# Shaping a minibinder for 4a-hydroxytetrahydrobiopterin dehydratase

Our target is a seed-plant 4a-hydroxytetrahydrobiopterin dehydratase: MADLTSKKCVPCDSKDIRPMSEQSANELLAQVQGWNLLSEGGVMKLHRSCKVKSFTKGLEFFQLVADVAEAEGHHPDLHLVGWNNVKIDIWTHSVGGLTENDFILAAKINSLHVEHLLRRKAVA

We start from this 68-residue minibinder: MDAIARLSLDRRTGNYRLEIKSPDGRLRIEIERRGRPRDALRDFRSFLRRVRRFARGFNARWESIEIQ

Modelled complex:
């Protein structure tokens, strides 16, 4: 598959775009580390949670995410709860589910240089 | 995008709540900070400045800013 970060989201106002099957979504999920599939109210979404180092750094993180979203024309649901708990949901509202745009956005969010904003988890 | 922003601060609990939503549901941002009453007003001016700048990135209009 082509690298998701090299792609551009297409406009999603669409009668012509249908939601992805669960199988197709699972295949793309391998390309976006840290994201999970979540079904809410019959809508499949990409979901990621993480902790930021402080509330102010959470706002900085959301601004960086927003810059990517504006550039792509595709927007996530962003939640900062408590002082440091971030939840990000991505889905395509016009189709009520997932499209490749959601995975493109997730991959570009993963490529942000945000280590200084996030609390580090131990990884191998 | 035509977003609507609402901000509230409860001085008794120190809790802030910012909502930025579009009428069509495309944009949804929800920010809650749970804090201490002692810290609520000290940080509020800086908080307000930051969230106003943040909300401008979404072309948001302010429906309310409330301090209780």
């Amino acid at each position: 598959m082509a690298d998701l970060t090299s792609k551009k989201c297409v406009p999603c106002d669409s009668k012509d775009i249908r939601p992805m099957s669960e199988q197709s979504a699972n295949e793309l999920l391998a390309q976006v580390q840290g994201w999970n599939l979540l079904s809410e109210g019959g809508v499949m979404k990409l979901h990621r949670s993480c902790k930021v180092k402080s509330f102010t750094k959470g706002l900085e993180f959301f601004q960086l995410v927003a810059d990517v979203a504006e550039a792509e024309g595709h927007h996530p649901d962003l939640h900062l709860v408590g002082w440091n708990n971030v939840k990000i949901d991505i889905w395509t509202h016009s189709v009520g589910g997932l499209t490749e745009n959601d995975f493109i956005l997730a991959a570009k969010i993963n490529s942000l240089h945000v280590e200084h904003l996030l609390r580090r988890k131990a990884v191998a | 995008m035509d977003a609507i922003a609402r901000l509230s601060l409860d001085r008794r609990t120190g809790n802030y709540r910012l909502e930025i939503k579009s009428p069509d549901g495309r944009l949804r941002i929800e920010i809650e900070r749970r804090g201490r009453p002692r810290d609520a007003l000290r940080d509020f001016r800086s908080f307000l400045r930051r969230v106003r700048r943040f909300a401008r990135g979404f072309n948001a209009r302010w429906e309310s800013i409330e301090i209780q």

The site combines a target strand, D77 to V81, with a helix bearing F55, L59, F62, Q63 and A66. The binder's third strand pairs with the target strand through backbone hydrogen bonds, while its helix rests against the target helix. All structures and binding changes here are computed predictions, not observations.

Each step makes one or more swaps in the parent sequence, the best design so far. Swapped residues always belong to the binder.

## Step 1: L27->F

L27, in a loop before the pairing strand, has no steady target contact. What would you anticipate from phenylalanine here?

Result: A predicted improvement, so F27 joins the parent sequence. Its ring meets target H75 and P76, probably covering surface that leucine leaves open. Binder M1 also reaches target E70, while binder F54 leaves target Q63.

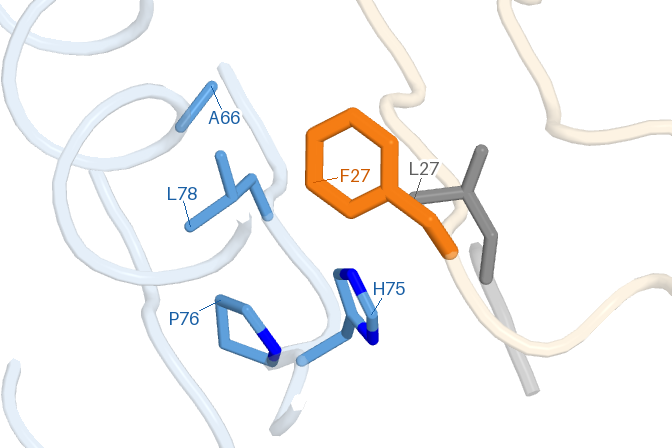
L27->F beside target A66, H75, P76 and L78, with the old side chain gray, the new one orange and target residues blue. Each close-up shows one of several predicted models, with close polar atoms joined by dashes; the text goes by what most predictions agree on, which may be fewer bonds.

## Step 2: R28->N, E30->V, F54->Y

R28 and E30 pair with the target backbone, and E30 also hydrogen-bonds to target H79. In the helix, F54 lies against target L59 and F62. Do these swaps improve recognition?

Result: No, predicted recognition worsens sharply, and no reliable bound arrangement emerges. Valine cannot form a side-chain hydrogen bond, and tyrosine brings a hydroxyl to a greasy patch, but no single swap can be blamed.

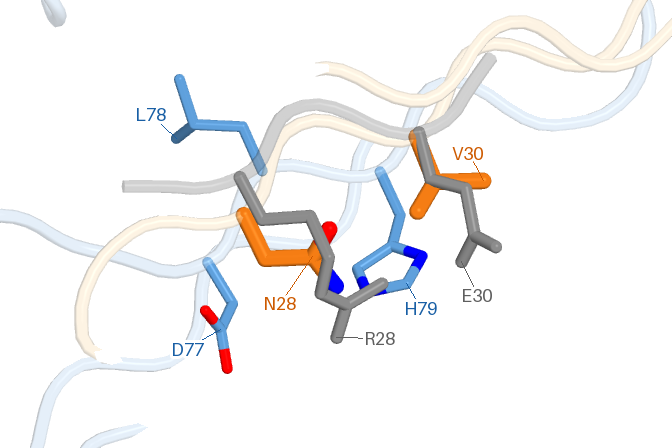
E30->V and R28->N with target D77, L78 and H79.

## Step 3: R28->Y, V51->Y

R28 pairs with target L78, while the helix residue V51 grazes target F55. Can this variant out-bind the parent sequence?

Result: No, it is predicted to fall short. Y28 touches target D77 and H79, and Y51 reaches target A66, but the binder shifts and its E32 loses the backbone bond to target G82. The added bulk may disturb the fit.

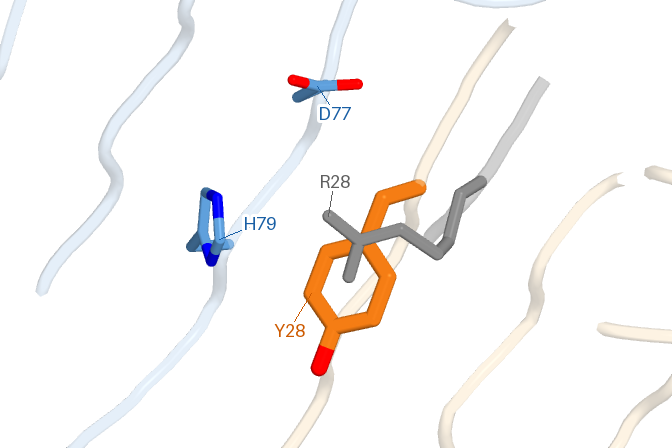
R28->Y with target D77 and H79.

## Step 4: R26->S, R50->D, F58->L

Loop residue R26 brushes target H75 and H93. In the helix, R50 skims target F55, T56 and L59, and F58 rests on target A66. Do these swaps cost us anything?

Result: No, predicted binding rises, and we keep all three. The new residues touch only lightly, but binder I31, V51 and G57 gain contacts with target F62, F55 and Q63, respectively. Smaller side chains may let their neighbors settle closer.

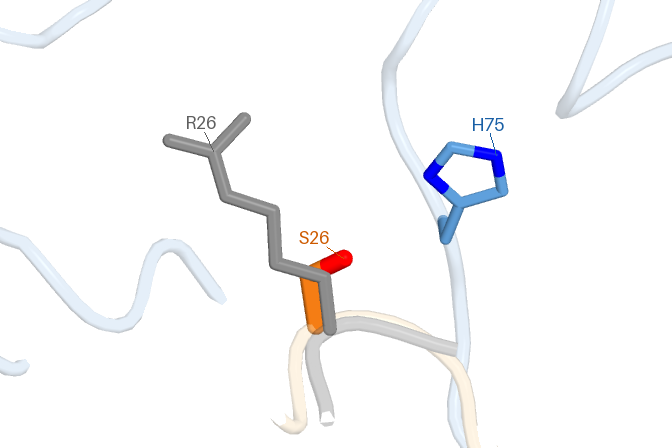
R26->S with target H75.

## Step 5: F27->N

F27 now sits against target A66, H75 and P76. Is it true that asparagine would leave binding unaffected?

Result: No, predicted binding drops steeply, and the binder cannot be placed with confidence. A small polar amide presumably cannot replace the ring on this largely nonpolar patch.

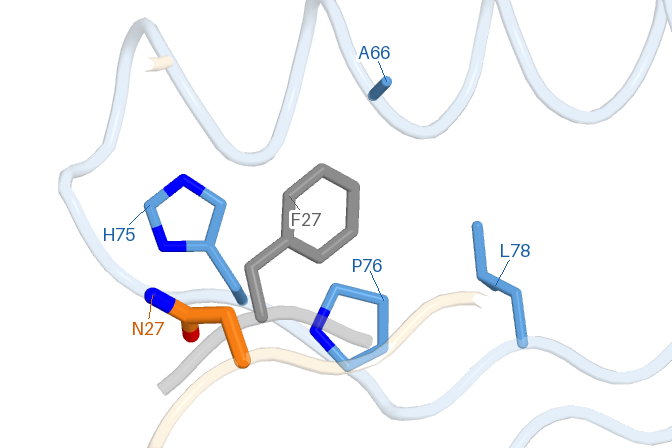
F27->N with target A66, H75, P76 and L78.

## Step 6: R28->M, F54->K

R28 bonds to the backbone of target L78, and F54 covers target L59, F62 and Q63. What outcome would you expect from this pair?

Result: A large predicted decline, with no trustworthy model of the complex. Putting lysine's charge against hydrophobic residues is a plausible cause, though losing R28 may contribute.

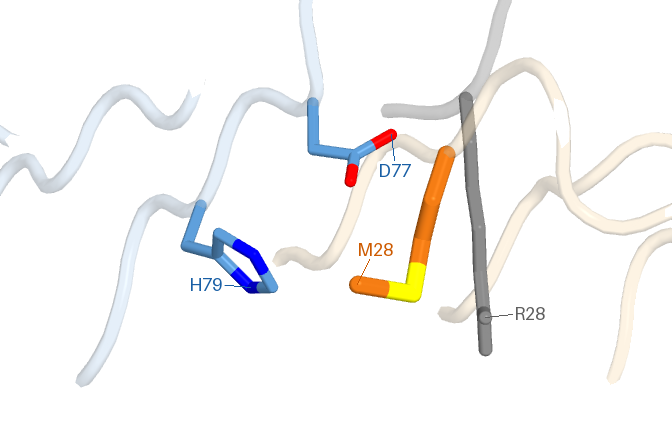
R28->M with target D77 and H79.

## Step 7: F27->L, R33->Y

F27 contacts target A66, H75 and P76, while R33, at the strand's far end, just reaches target W83. Does this pair confer better recognition?

Result: No, modelled recognition worsens. Y33 gains target F55 and W83, but L27 retains only target H75. Given step 1, losing the ring at 27 is the likelier cause.

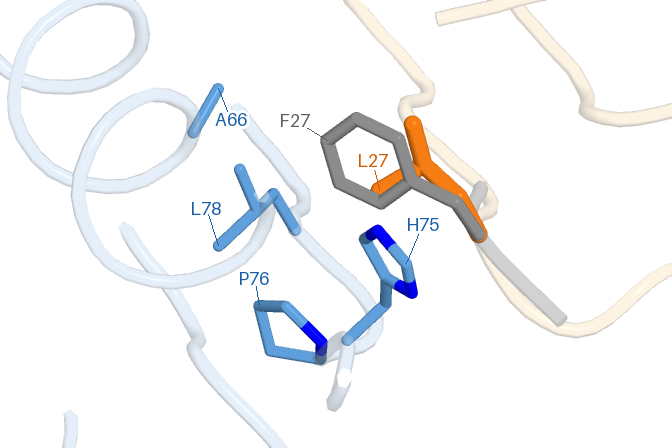
F27->L with target A66, H75, P76 and L78.

## Step 8: E30->H, R33->A

E30 pairs with target L78 and L80 and hydrogen-bonds to target H79. R33 hardly meets target W83. Can this variant beat the parent sequence?

Result: Yes, it is predicted to, and both swaps stay. H30 keeps the pairing and lies against H79 without the hydrogen bond. Target W83 now contacts binder A33, Y16 and F47 and bonds to the backbone of binder R34. Removing the long arginine may make room for this cluster, although neither swap is tested alone.

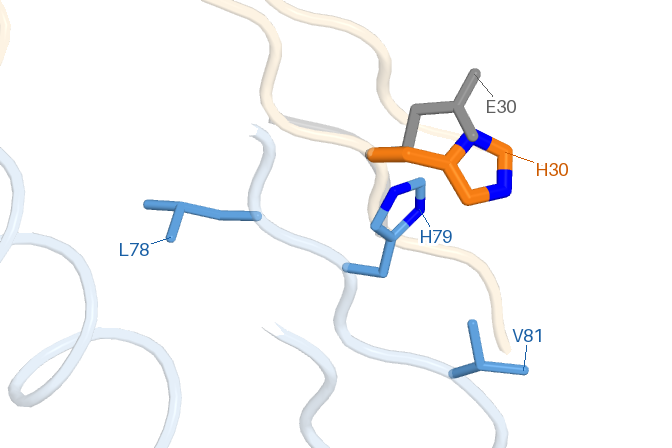
E30->H with target L78, H79 and V81.

## Step 9: D2->E, S8->V, G57->R

D2, in a loop, and S8, in the first strand, have no lasting target contact. The backbone of helix residue G57 hydrogen-bonds to target Q63. Is there a cost to these swaps?

Result: Yes, some predicted binding is lost. E2 and V8 remain out of contact, and R57 leans on Q63 without the backbone bond, possibly a poor trade.

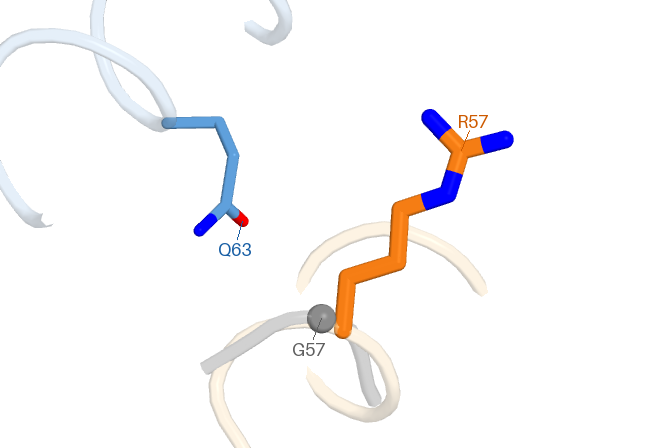
G57->R with target Q63.

## Step 10: S22->Y, G57->R

Loop residue S22 has no steady partner on the target, while G57 has its bond to target Q63. Would this pair leave binding unchanged?

Result: No, computed binding drops, although Y22 hydrogen-bonds to target E70. R57 again forfeits the backbone bond. The repetition casts suspicion on G57->R without isolating it.

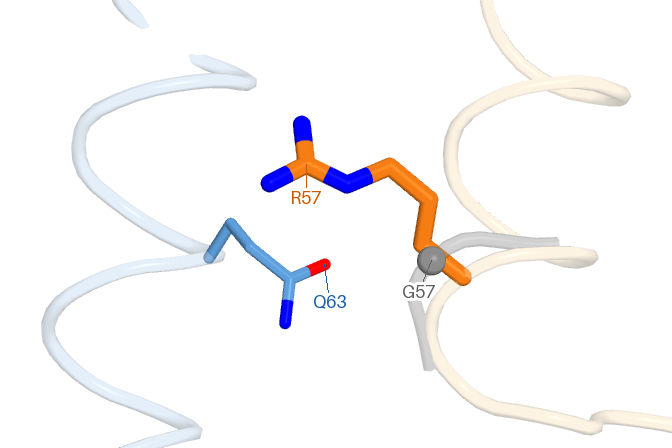
G57->R beside target Q63.

## Step 11: Y16->Q, A40->L, I65->V

Y16, in the second strand, rests on target W83. A40 in the helix and I65 in the fourth strand lack steady target contacts. What would you anticipate here?

Result: A predicted improvement, and all three are carried forward. Q16 only brushes W83, L40 and V65 stay off the interface, and binder H30 gains a hydrogen bond to target H79. These contacts do not clearly explain the gain.

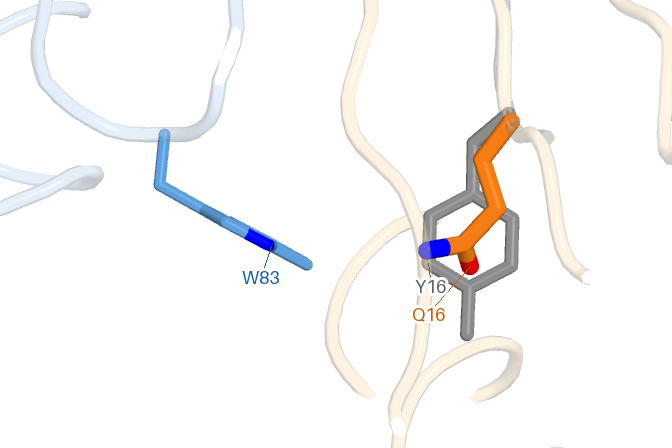
Y16->Q with target W83.

## Step 12: H30->R, I31->L

In the pairing strand, H30 hydrogen-bonds to target H79, and I31 nestles against target F55 and L80. Do these swaps improve recognition?

Result: No, predicted recognition is far worse. L31 additionally reaches target L59 and F62, and binder R28 forms a salt bridge with target D77. However, R30 lacks the H79 hydrogen bond, and binder F27 loses target A66 and L78. The strand may sit differently, at the ring's expense.

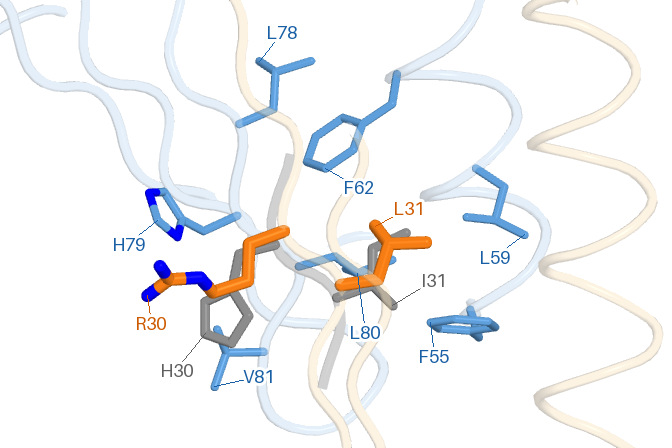
H30->R and I31->L with target F55, L59, F62, H79 and L80.

## Step 13: M1->H, R28->Y, E32->W

M1, at the chain's start, touches target E70. R28 pairs with target L78, and E32 with target L80 and G82. Can this variant out-bind the parent sequence?

Result: No, it falls far short in the prediction. The pairing survives, Y28 adds target D77 and H79, and W32 adds target V81. Yet H1 scarcely reaches E70, and binder F27 loses target A66, P76 and L78, which may outweigh those gains.

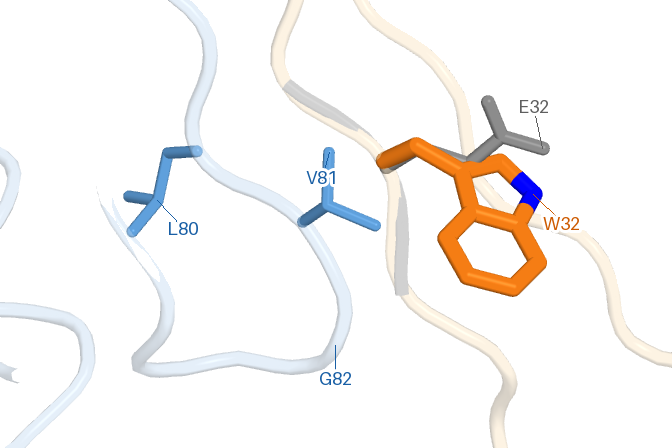
E32->W with target L80, V81 and G82.

## Step 14: I31->Y

I31 fits against target F55 and L80. Does tyrosine cost us anything?

Result: Yes, much predicted binding is lost. Y31 touches the same residues, but binder R34 loses its bond to target W83, and binder D50 trades contact with target F55 for a hydrogen bond to target T56. The larger, more polar side chain probably fits this space poorly.

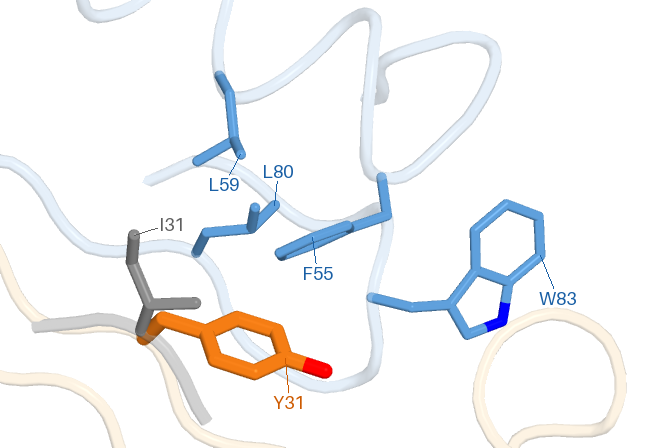
I31->Y with target F55, L59, L80 and W83.

## Step 15: I4->T, G35->A

I4, in the first strand, makes no steady target contact, and loop residue G35 grazes target W83. Is it true that these swaps would leave binding unaffected?

Result: No, predicted binding rises, and both are kept. The contacts are essentially unchanged and offer no explanation. Alanine might stiffen the loop, but that is conjecture.

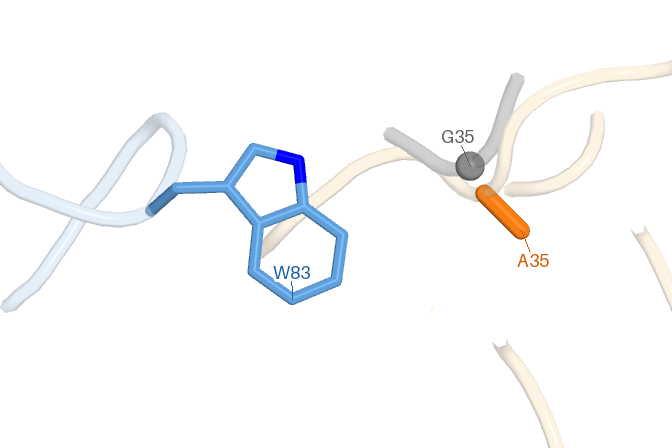
G35->A with target W83.

## Step 16: I29->F, F47->Y

Strand residue I29 lies against target F62 and L78, and helix residue F47 against target F55 and W83. What would you expect from enlarging both?

Result: A large predicted decline. F29 exchanges target F62 for A66, Y47 loses W83, and binder F27 loses target A66, P76 and L78. The new ring at 29 may compete with F27 for space, though Y47 could share the blame.

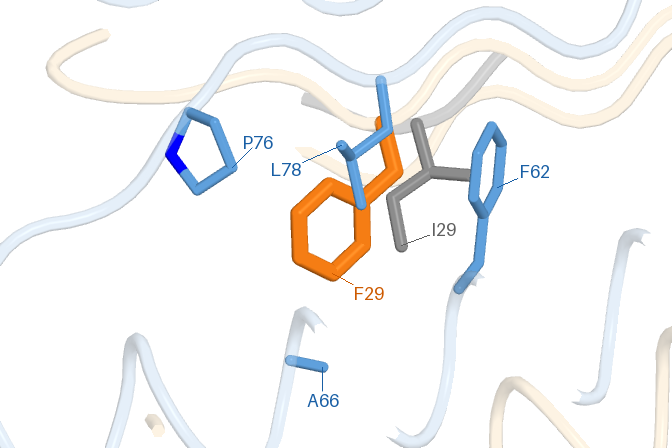
I29->F with target F62, A66, P76 and L78.

## What this target wants

The best design comes from step 15 and is predicted to bind far better than the start. It carries I4->T, Y16->Q, R26->S, L27->F, E30->H, R33->A, G35->A, A40->L, R50->D, F58->L and I65->V.

Its sequence is: MDATARLSLDRRTGNQRLEIKSPDGSFRIHIEARARPRDLLRDFRSFLRDVRRFARGLNARWESVEIQ

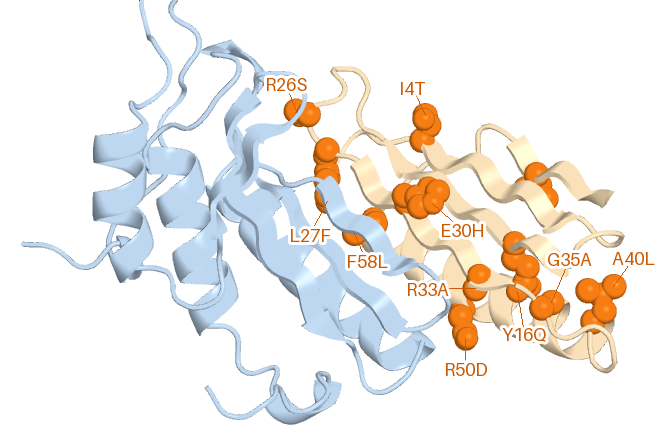
The final complex, with the target pale blue, the binder pale orange and side chains that differ from the start as orange spheres.

The predictions favor a binder strand whose positions 28, 30 and 32 pair with the backbone of target L78, L80 and G82. Between them, they favor compact, branched isoleucines at 29 and 31, facing target F62, L78, F55 and L80. The clearest preference is phenylalanine at binder position 27, against target A66, H75, P76 and L78.

With less certainty, because the swaps come in groups, they favor keeping binder R28, histidine at 30 beside target H79, a small residue at 33 beside target W83, and glycine at 57. They also favor phenylalanines at binder positions 47 and 54 to cover the target helix.

They disfavor a small polar residue at 27, tyrosine at 31 and, more tentatively, polar groups at 54 or extra bulk at 29. Added contacts alone are a poor guide: whenever they come at the expense of binder F27's contacts, predicted binding falls.